The target is a bacterial DUF2283 domain-containing protein, possibly a single domain of it: MARKMIQDYLKLIPAVKSAPQKYLWSSYDAEADVLYINFKKPSHATDSELTDDDVIIRYEGDAIIGMTILHASKRRDL

The starting binder is a 72-residue minibinder: GKPHVEVVKDKDGNEIPDPGANDQDYQVYTLFQHMRDKEEKLLKYMSKRHKRLYELLKSGKSYLEAIKEVNQ

The predicted pose of the binder on its target:
């Protein structure tokens, strides 16, 4: 129902409001359970780094331009 | 579910990748290139499509050659 969907997506607001990036697009690969988050288009990274929390940070120069979140649905705080 | 690749048509009707809306395949390719020491972990969490892409790249194929084969 549209009301339930609206309530679910309103939960994004605190994260979006506090984020330093002003552009966001994402896709979720349900087969892999991987969430791809991007902060610009085009998203052409020059380097990538895996954190201890299984999040891949994507860089263009020194700027963070995206995150790849592994096993996204299994996150403890989600 | 399999990855959806967005394409647009030019004036002649040919399909070309949408430069503004692609391209999960290319993002995964760059992860393999940037994180060569973490390939085993990446493969653990990749789709069947992207595992196939990795195997073709490992065999020496270019990105475009590998994508062409994955799409067959």
């Amino acid at each position: 129902m549209a009301r339930k969907m609206i309530q679910d997506y309103l939960k994004l607001i605190p994260a979006v409001k506090s984020a330093p990036q002003k552009y966001l697009w994402s896709s979720y690969d349900a087969e892999a359970d991987v969430l791809y988050i991007n902060f610009k288009k085009p998203s052409h990274a020059t380097d990538s780094e895996l954190t201890d929390d299984d999040v891949i940070i994507r860089y263009e120069g020194d700027a963070i331009i995206g995150m790849t979140i592994l096993h996204a649905s299994k996150r403890r705080d989600l | 579910g399999k990855p959806h690749v967005e394409v647009v048509k030019d004036k002649d009707g040919n399909e070309i990748p949408d430069p503004g809306a692609n391209d999960q395949d290319y993002q995964v390719y760059t992860l393999f290139q940037h994180m060569r020491d973490k390939e085993e972990k990446l493969l653990k969490y990749m789709s069947k499509r992207h595992k196939r892409l990795y195997e073709l790249l490992k065999s020496g194929k270019s990105y475009l050659e590998a994508i062409k084969e994955v799409n067959q």

The site lies across the target's strands and adjoining loops. The binder's first helix faces target Ser27, Tyr36, Asn38, Ile56, Arg58 and the stretch from Ala45 to Ser48. Later binder residues reach target Leu50, Asp54, Leu70, His71 and Glu31.

Every structure and outcome here is a prediction, with no binding experiment behind it. Each variant is made from the best design so far, the incumbent, and compared with it. All edits are in the binder.

Problem. Asp23 has no steady target contact, while Gln27 hydrogen-bonds to target Asn38 and rests against Arg58. What do Asp23His and Gln27Glu do?

Solution. The variant is a better predicted binder and becomes the incumbent. His23 packs against target Trp25, Tyr36 and Asn38, hydrogen-bonding to the last. Glu27 touches target Tyr36, forms a salt bridge with Arg58 and hydrogen-bonds to Thr68. A ring beside aromatics and an acid beside arginine both make chemical sense, so either may contribute.

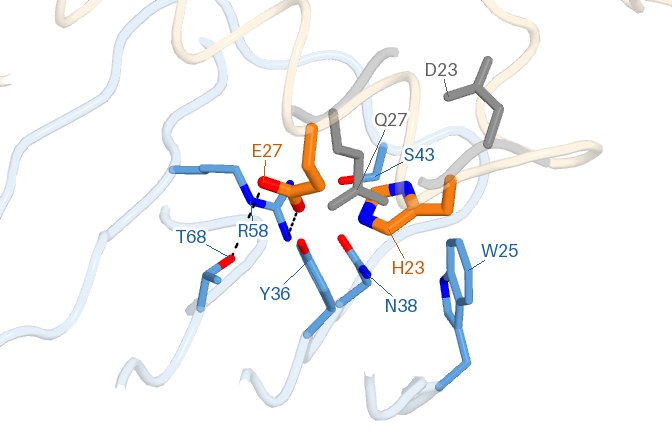
Asp23His and Gln27Glu near target Trp25, Tyr36, Asn38, Arg58 and Thr68, with old side chains gray, new ones orange and target residues blue. Here and below, any dashes link polar atoms that lie close in one sampled model; the text goes by what most predictions agree on, which may be fewer bonds.

Problem. Met46 grazes target Ala32, and the backbone of Lys48 hydrogen-bonds to target Glu31. How do Met46Asn and Lys48Pro fare?

Solution. The calculation strongly disfavors them and finds no reliable pose. Proline lacks a backbone amide hydrogen and could disrupt the bond to Glu31, though losing the methionine may matter too.

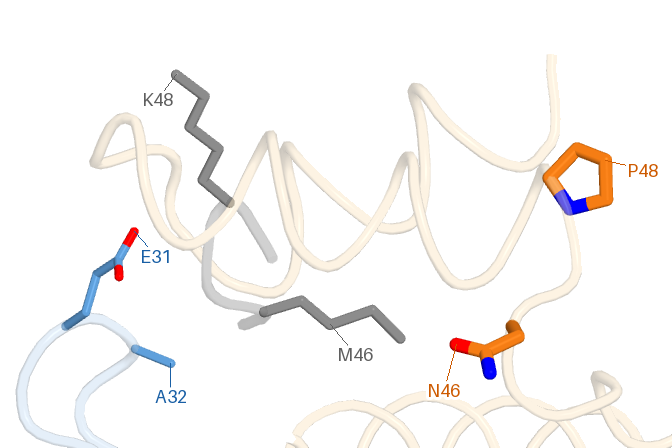
Lys48Pro and Met46Asn, overlaid on the incumbent's pose, beside target Glu31 and Ala32.

Problem. Ile16, in a loop, leans on target His44. What if Ile16Val accompanies Lys48Leu, at the position bonded to target Glu31?

Solution. This variant is far less likely to bind, by the model, and cannot be placed with confidence. Leucine keeps the backbone amide, so the cause may lie in the lysine side chain or in valine's shorter reach.

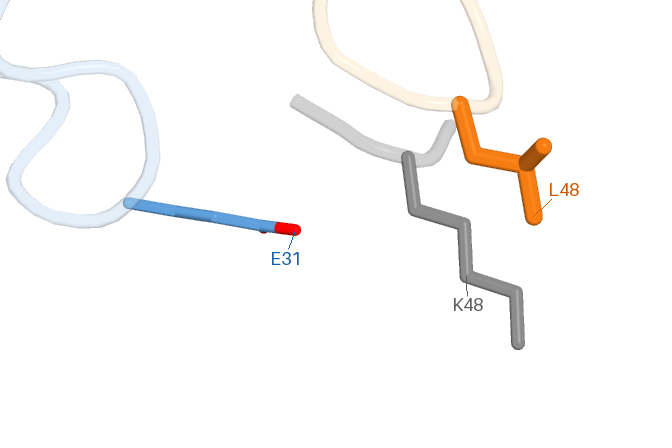
Lys48Leu beside target Glu31.

Problem. His50, in the third helix, only brushes target Asp29 and Tyr36. What comes of His50Phe with Ile16Val, at the contact with target His44?

Solution. The result is a much poorer predicted binder with no dependable pose. Ile16Val is shared with the previous variant, which casts suspicion on it, but phenylalanine also removes polar atoms near a target acid.

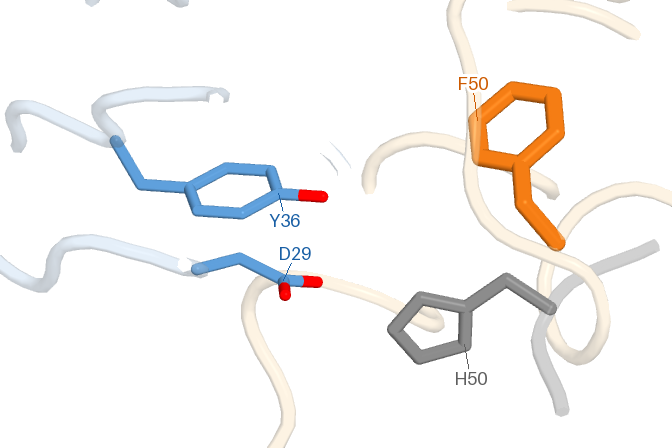
His50Phe near target Asp29 and Tyr36.

Problem. Leu31, in the first helix, touches target Ile56, and Lys48 meets target Glu31 through its backbone. How are Leu31Tyr and Lys48Arg received?

Solution. They are heavily disfavored by the calculation. Tyr31 still touches Ile56, and Arg48 keeps the backbone bond while adding a salt bridge to Glu31. Elsewhere, His23 loses its bond to target Asn38, and His34 leaves target Ala45 and Thr46. A local gain may be worth little if the first helix sits less well.

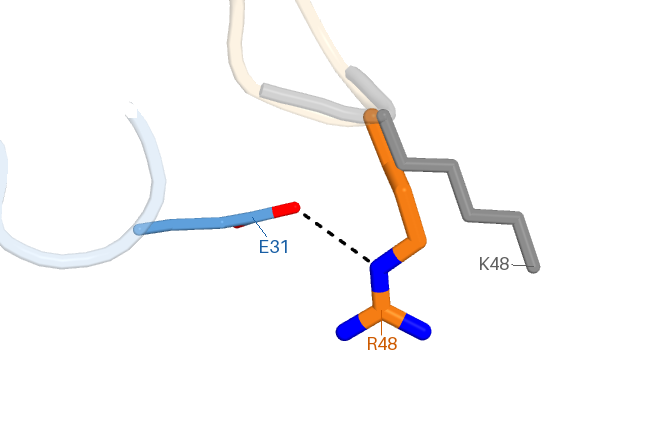
Lys48Arg beside target Glu31.

Problem. Ile16 touches target His44, while Glu27 engages target Tyr36, Arg58 and Thr68. What follows from Ile16Lys and Glu27Leu?

Solution. By the model, binding becomes far less likely, and no trustworthy pose emerges. Leucine cannot hydrogen-bond to Thr68 through its side chain, and lysine puts charge at a hydrophobic residue's contact. Either could be responsible.

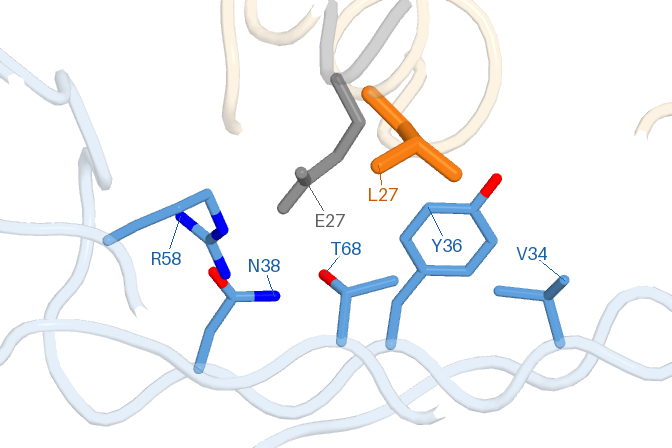
Glu27Leu, overlaid on the incumbent's pose, near target Tyr36, Arg58 and Thr68.

Problem. His23 meets target Trp25, Tyr36 and Asn38, and Met35 lies along target Ser48, Glu49 and Leu50. Do His23Asp and Met35Tyr help or hurt?

Solution. The variant is a poorer predicted binder, and its pose shifts. Asp23 bonds to target Ser43 and the Ala45 backbone, and Tyr35 to the Leu50 backbone. Meanwhile Gln24 loses target Ser27, Glu27 loses target Tyr36, and His34 loses target Ala45. The new bonds apparently do not repay those losses.

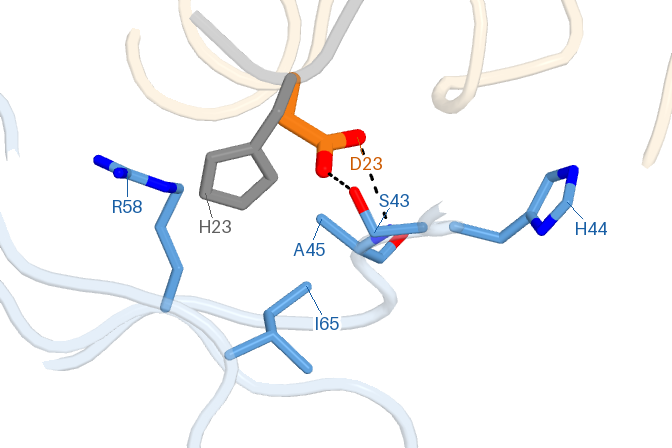
His23Asp near target Ser43, His44 and Ala45, with the old binder overlaid on the new pose.

Problem. Gln24 hydrogen-bonds to target Ser27 and packs against Tyr36. Lys41 touches target Leu50 and pairs with Asp54. What happens with Gln24Tyr and Lys41Arg?

Solution. The calculation disfavors the pair by a wide margin, leaving the pose uncertain. Arginine preserves the charge, so crowding by the tyrosine ring is the more tempting explanation, though an untested one.

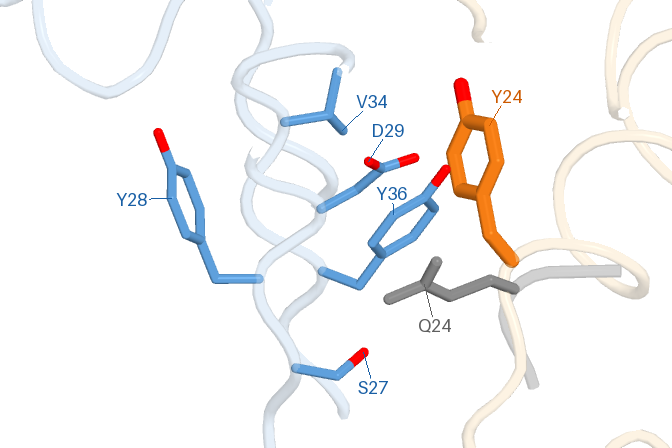
Gln24Tyr, overlaid on the incumbent's pose, near target Ser27, Asp29 and Tyr36.

Problem. In the binder's loops, Pro19 touches target Ser43 and Ser47 touches target Glu31. Where do Pro19Gln and Ser47Arg lead?

Solution. They give a far poorer predicted binder, without a convincing pose. Arginine might seem a natural partner for Glu31, but its bulk may not fit this loop. The glutamine's share of the loss is unknown.

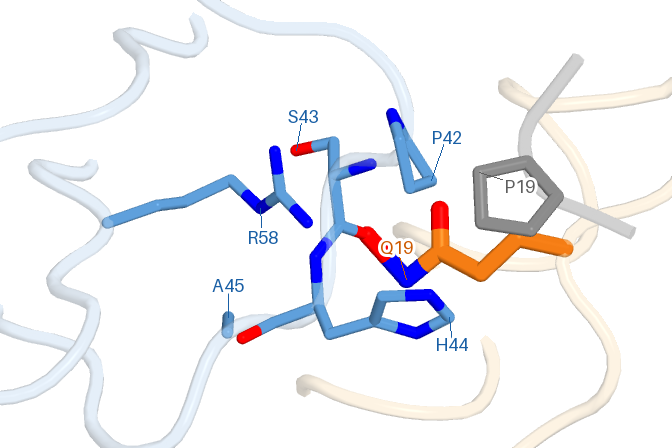
Pro19Gln near target Pro42, Ser43 and His44.

Problem. Glu6 has no steady target contact, and Leu31 rests on target Ile56. What is the effect of Glu6Asp with Leu31Trp?

Solution. The calculation favors this variant, and both edits enter the incumbent. Asp6 likewise makes no lasting contact, while Trp31 packs against Ile56. The broad indole may cover that hydrophobic side chain better, but the contacts alone do not explain the gain.

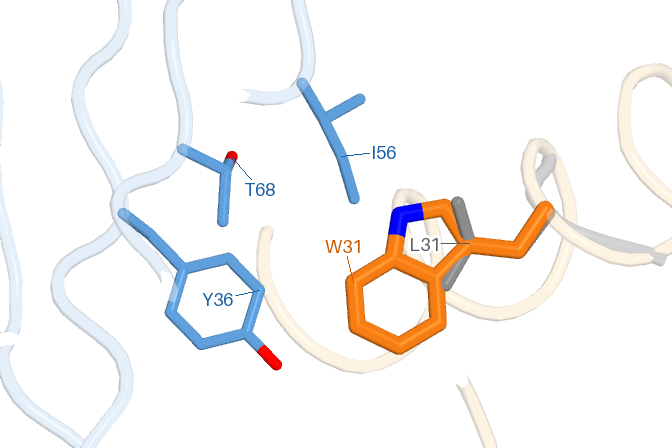
Leu31Trp near target Tyr36, Ile56 and Thr68.

Problem. His23 now touches only target Trp25, while Gln24 still meets target Ser27 and Tyr36. How do His23Glu and Gln24Glu compare?

Solution. The variant is about as likely to bind, by the model, and the incumbent stays. Glu23 keeps Trp25 and bonds to the target's Ser43 backbone. Glu24 preserves glutamine's contacts but brings negative charge close to target Asp29. A new bond and a repulsion may roughly cancel.

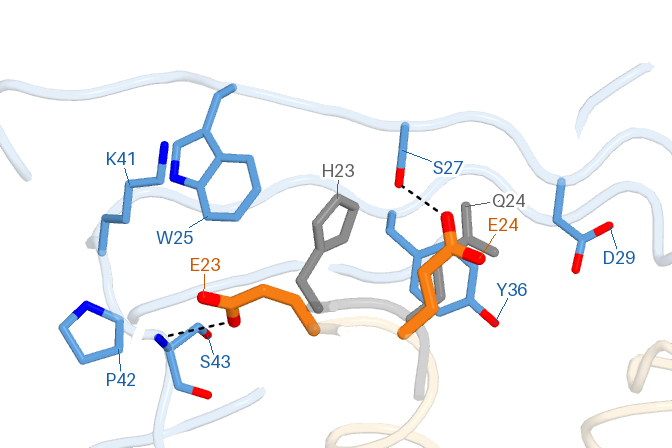
His23Glu and Gln24Glu near target Trp25, Ser27, Asp29, Tyr36 and Ser43.

Problem. Asp6 has no steady partner on the target, whereas Tyr45, in the second helix, lies against target Leu70 and His71. What do Asp6Ala and Tyr45Met bring?

Solution. A much poorer predicted binder results, with no reliable placement. Since only Tyr45 is at the interface, replacing its flat ring with a flexible chain is the likelier cause.

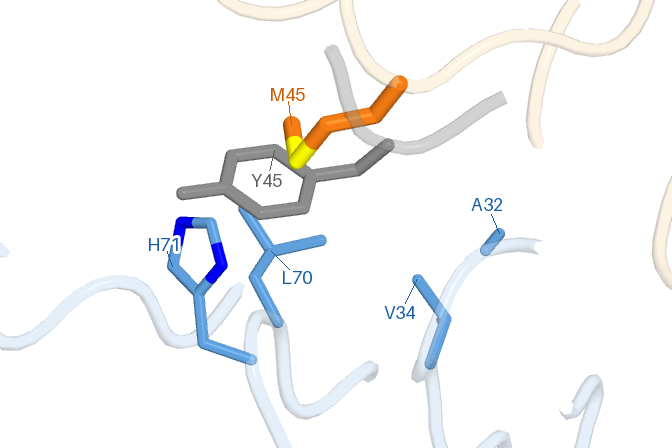
Tyr45Met near target Leu70 and His71.

Problem. Tyr26 packs against target His44, and Tyr45 against target Leu70 and His71. How does the design respond to Tyr26Lys and Tyr45Trp?

Solution. It is far less likely to bind, by the model. Trp45 retains both partners, but Lys26 only skims target Ser43 and His44, and His34 loses target Ala45 and Ser48. Removing one ring or enlarging the other may unseat the first helix.

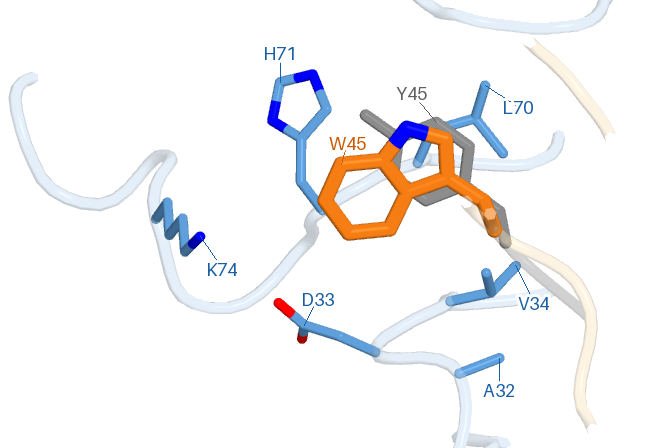
Tyr45Trp near target Val34, Leu70 and His71.

Problem. His23 touches target Trp25. His34 lies along target Ala45 to Ser48, hydrogen-bonding to the backbone and side chain of Ser48. What about His23Asp with His34Lys?

Solution. The calculation disfavors this variant. Asp23 gains a salt bridge to target Lys41 and bonds to Ser43 and His44. However, Lys34 makes only glancing contact with target Thr46 and Asp47, and Gln24 loses target Ser27. Lysine seems unable to reproduce the histidine's fit.

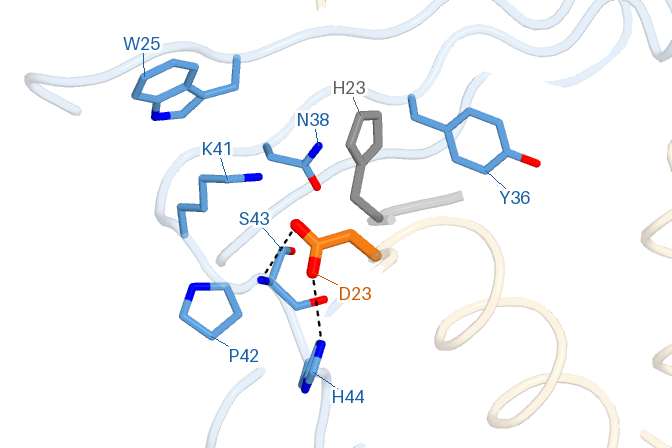
His23Asp near target Trp25, Lys41, Pro42, Ser43 and His44.

Problem. Gln24 and His34 combine packing with hydrogen bonds, to target Ser27 and Ser48 respectively. What changes with Gln24Ile and His34Phe?

Solution. The variant is a poorer predicted binder. Ile24 still packs against target Tyr36, and Phe34 against target Ala45 to Ser48, but the bonds to the serines vanish. This suggests that polar atoms matter at one or both positions.

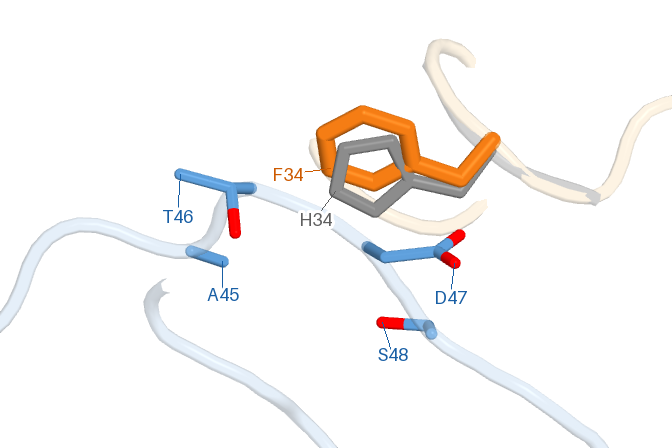
His34Phe beside target Ala45, Thr46, Asp47 and Ser48.

Problem. His23 rests on target Trp25, and Lys38, in a loop, on target Leu50. How do His23Glu and Lys38Asp turn out?

Solution. They are strongly disfavored by the calculation. Both local contacts persist, yet Gln24 loses target Ser27, and His34 loses target Ala45 and Thr46. Glu23 was tolerated with a different partner, so suspicion falls on Asp38, perhaps repelled by this acidic stretch of the target.

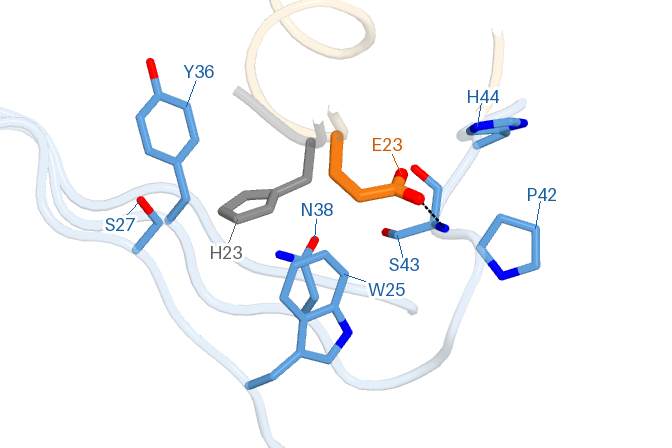
His23Glu near target Trp25, Asn38 and Ser43.

Problem. His34 is bonded to target Ser48, and Ser47 sits against target Glu31. What is the verdict on His34Asn and Ser47His?

Solution. By the model, the variant is much less likely to bind, and its position is unresolved. Asparagine offers polar atoms without histidine's ring, while position 47 again receives a larger residue. Either change could spoil the fit.

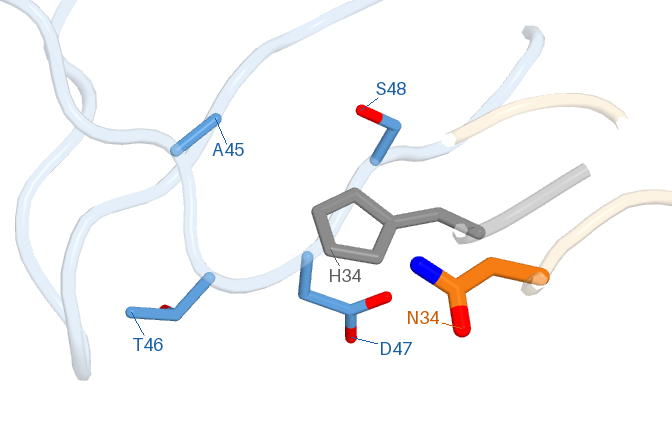
His34Asn beside target Ala45, Thr46, Asp47 and Ser48.

Problem. Tyr26 touches target His44. Glu27 packs against target Tyr36, Arg58 and Thr68, with a salt bridge to the arginine and a hydrogen bond to the threonine. What do Tyr26Ser and Glu27Asn yield?

Solution. This is a far poorer predicted binder that the model cannot confidently place. Both side chains shrink, so serine may lose His44 and asparagine may fall short of Thr68.

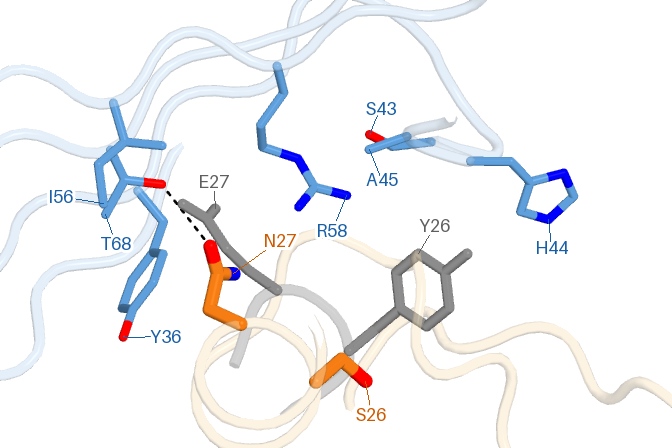
Tyr26Ser and Glu27Asn near target Tyr36, His44, Arg58 and Thr68.

Problem. Pro19 now has no steady target contact, while Glu27 pairs with target Arg58 and bonds to Thr68. How do Pro19Ser and Glu27Gln fare?

Solution. The variant is more likely to bind, by the model, and replaces the incumbent. Ser19 makes no steady contact. Gln27 gives up the salt bridge but keeps the packing on target Tyr36, Arg58 and Thr68 and the bond to Thr68. Length and polarity thus appear more important here than charge, although the contacts do not explain the gain, which could come from the loop edit.

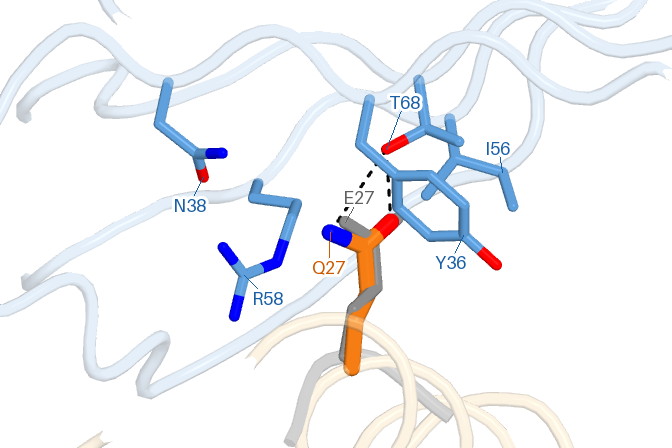
Glu27Gln near target Tyr36, Arg58 and Thr68.

That variant is the best overall, a far better predicted binder than the start, with a confidently modelled interface. It carries Glu6Asp, Pro19Ser, Asp23His and Leu31Trp, and position 27 is back to glutamine.

Its sequence is: GKPHVDVVKDKDGNEIPDSGANHQDYQVYTWFQHMRDKEEKLLKYMSKRHKRLYELLKSGKSYLEAIKEVNQ

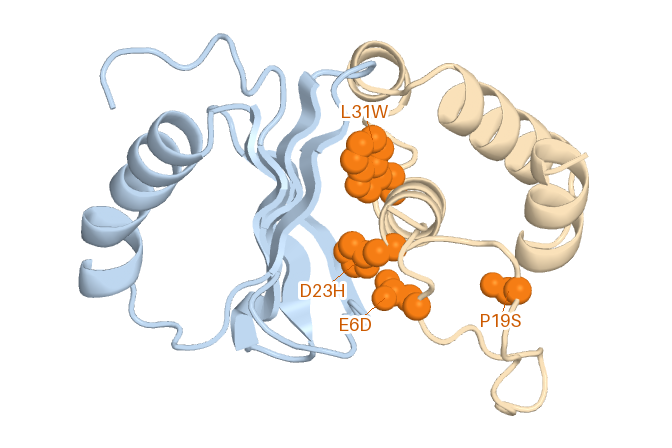
The final complex, with the target pale blue, the binder pale orange and side chains that differ from the start as orange spheres.

Because edits came in pairs, the lessons for single positions are inferences. The predictions favor a first helix that combines packing with hydrogen bonds: histidine at 23 against target Trp25 and Asn38, glutamine at 24 for target Ser27, a long polar side chain at 27 for target Thr68, and histidine at 34 for target Ser48. Glutamates at 23 and 24 are tolerated together. Tyr26 supplies a ring for target His44, and Trp31 a broad hydrophobic face for target Ile56.

Beyond that helix, the favored design keeps Met35 and Lys38 on target Leu50, Lys41 paired with target Asp54, Tyr45 on target Leu70 and His71, and Ser47 and Lys48 beside target Glu31. The predictions caution against replacing Ile16, Tyr26, His34, Tyr45 or Lys48, enlarging Ser47, placing an acid at 38, or using nonpolar side chains at 24 and 27. Above all, they disfavor variants that gain a salt bridge while loosening the first helix's contacts with the target.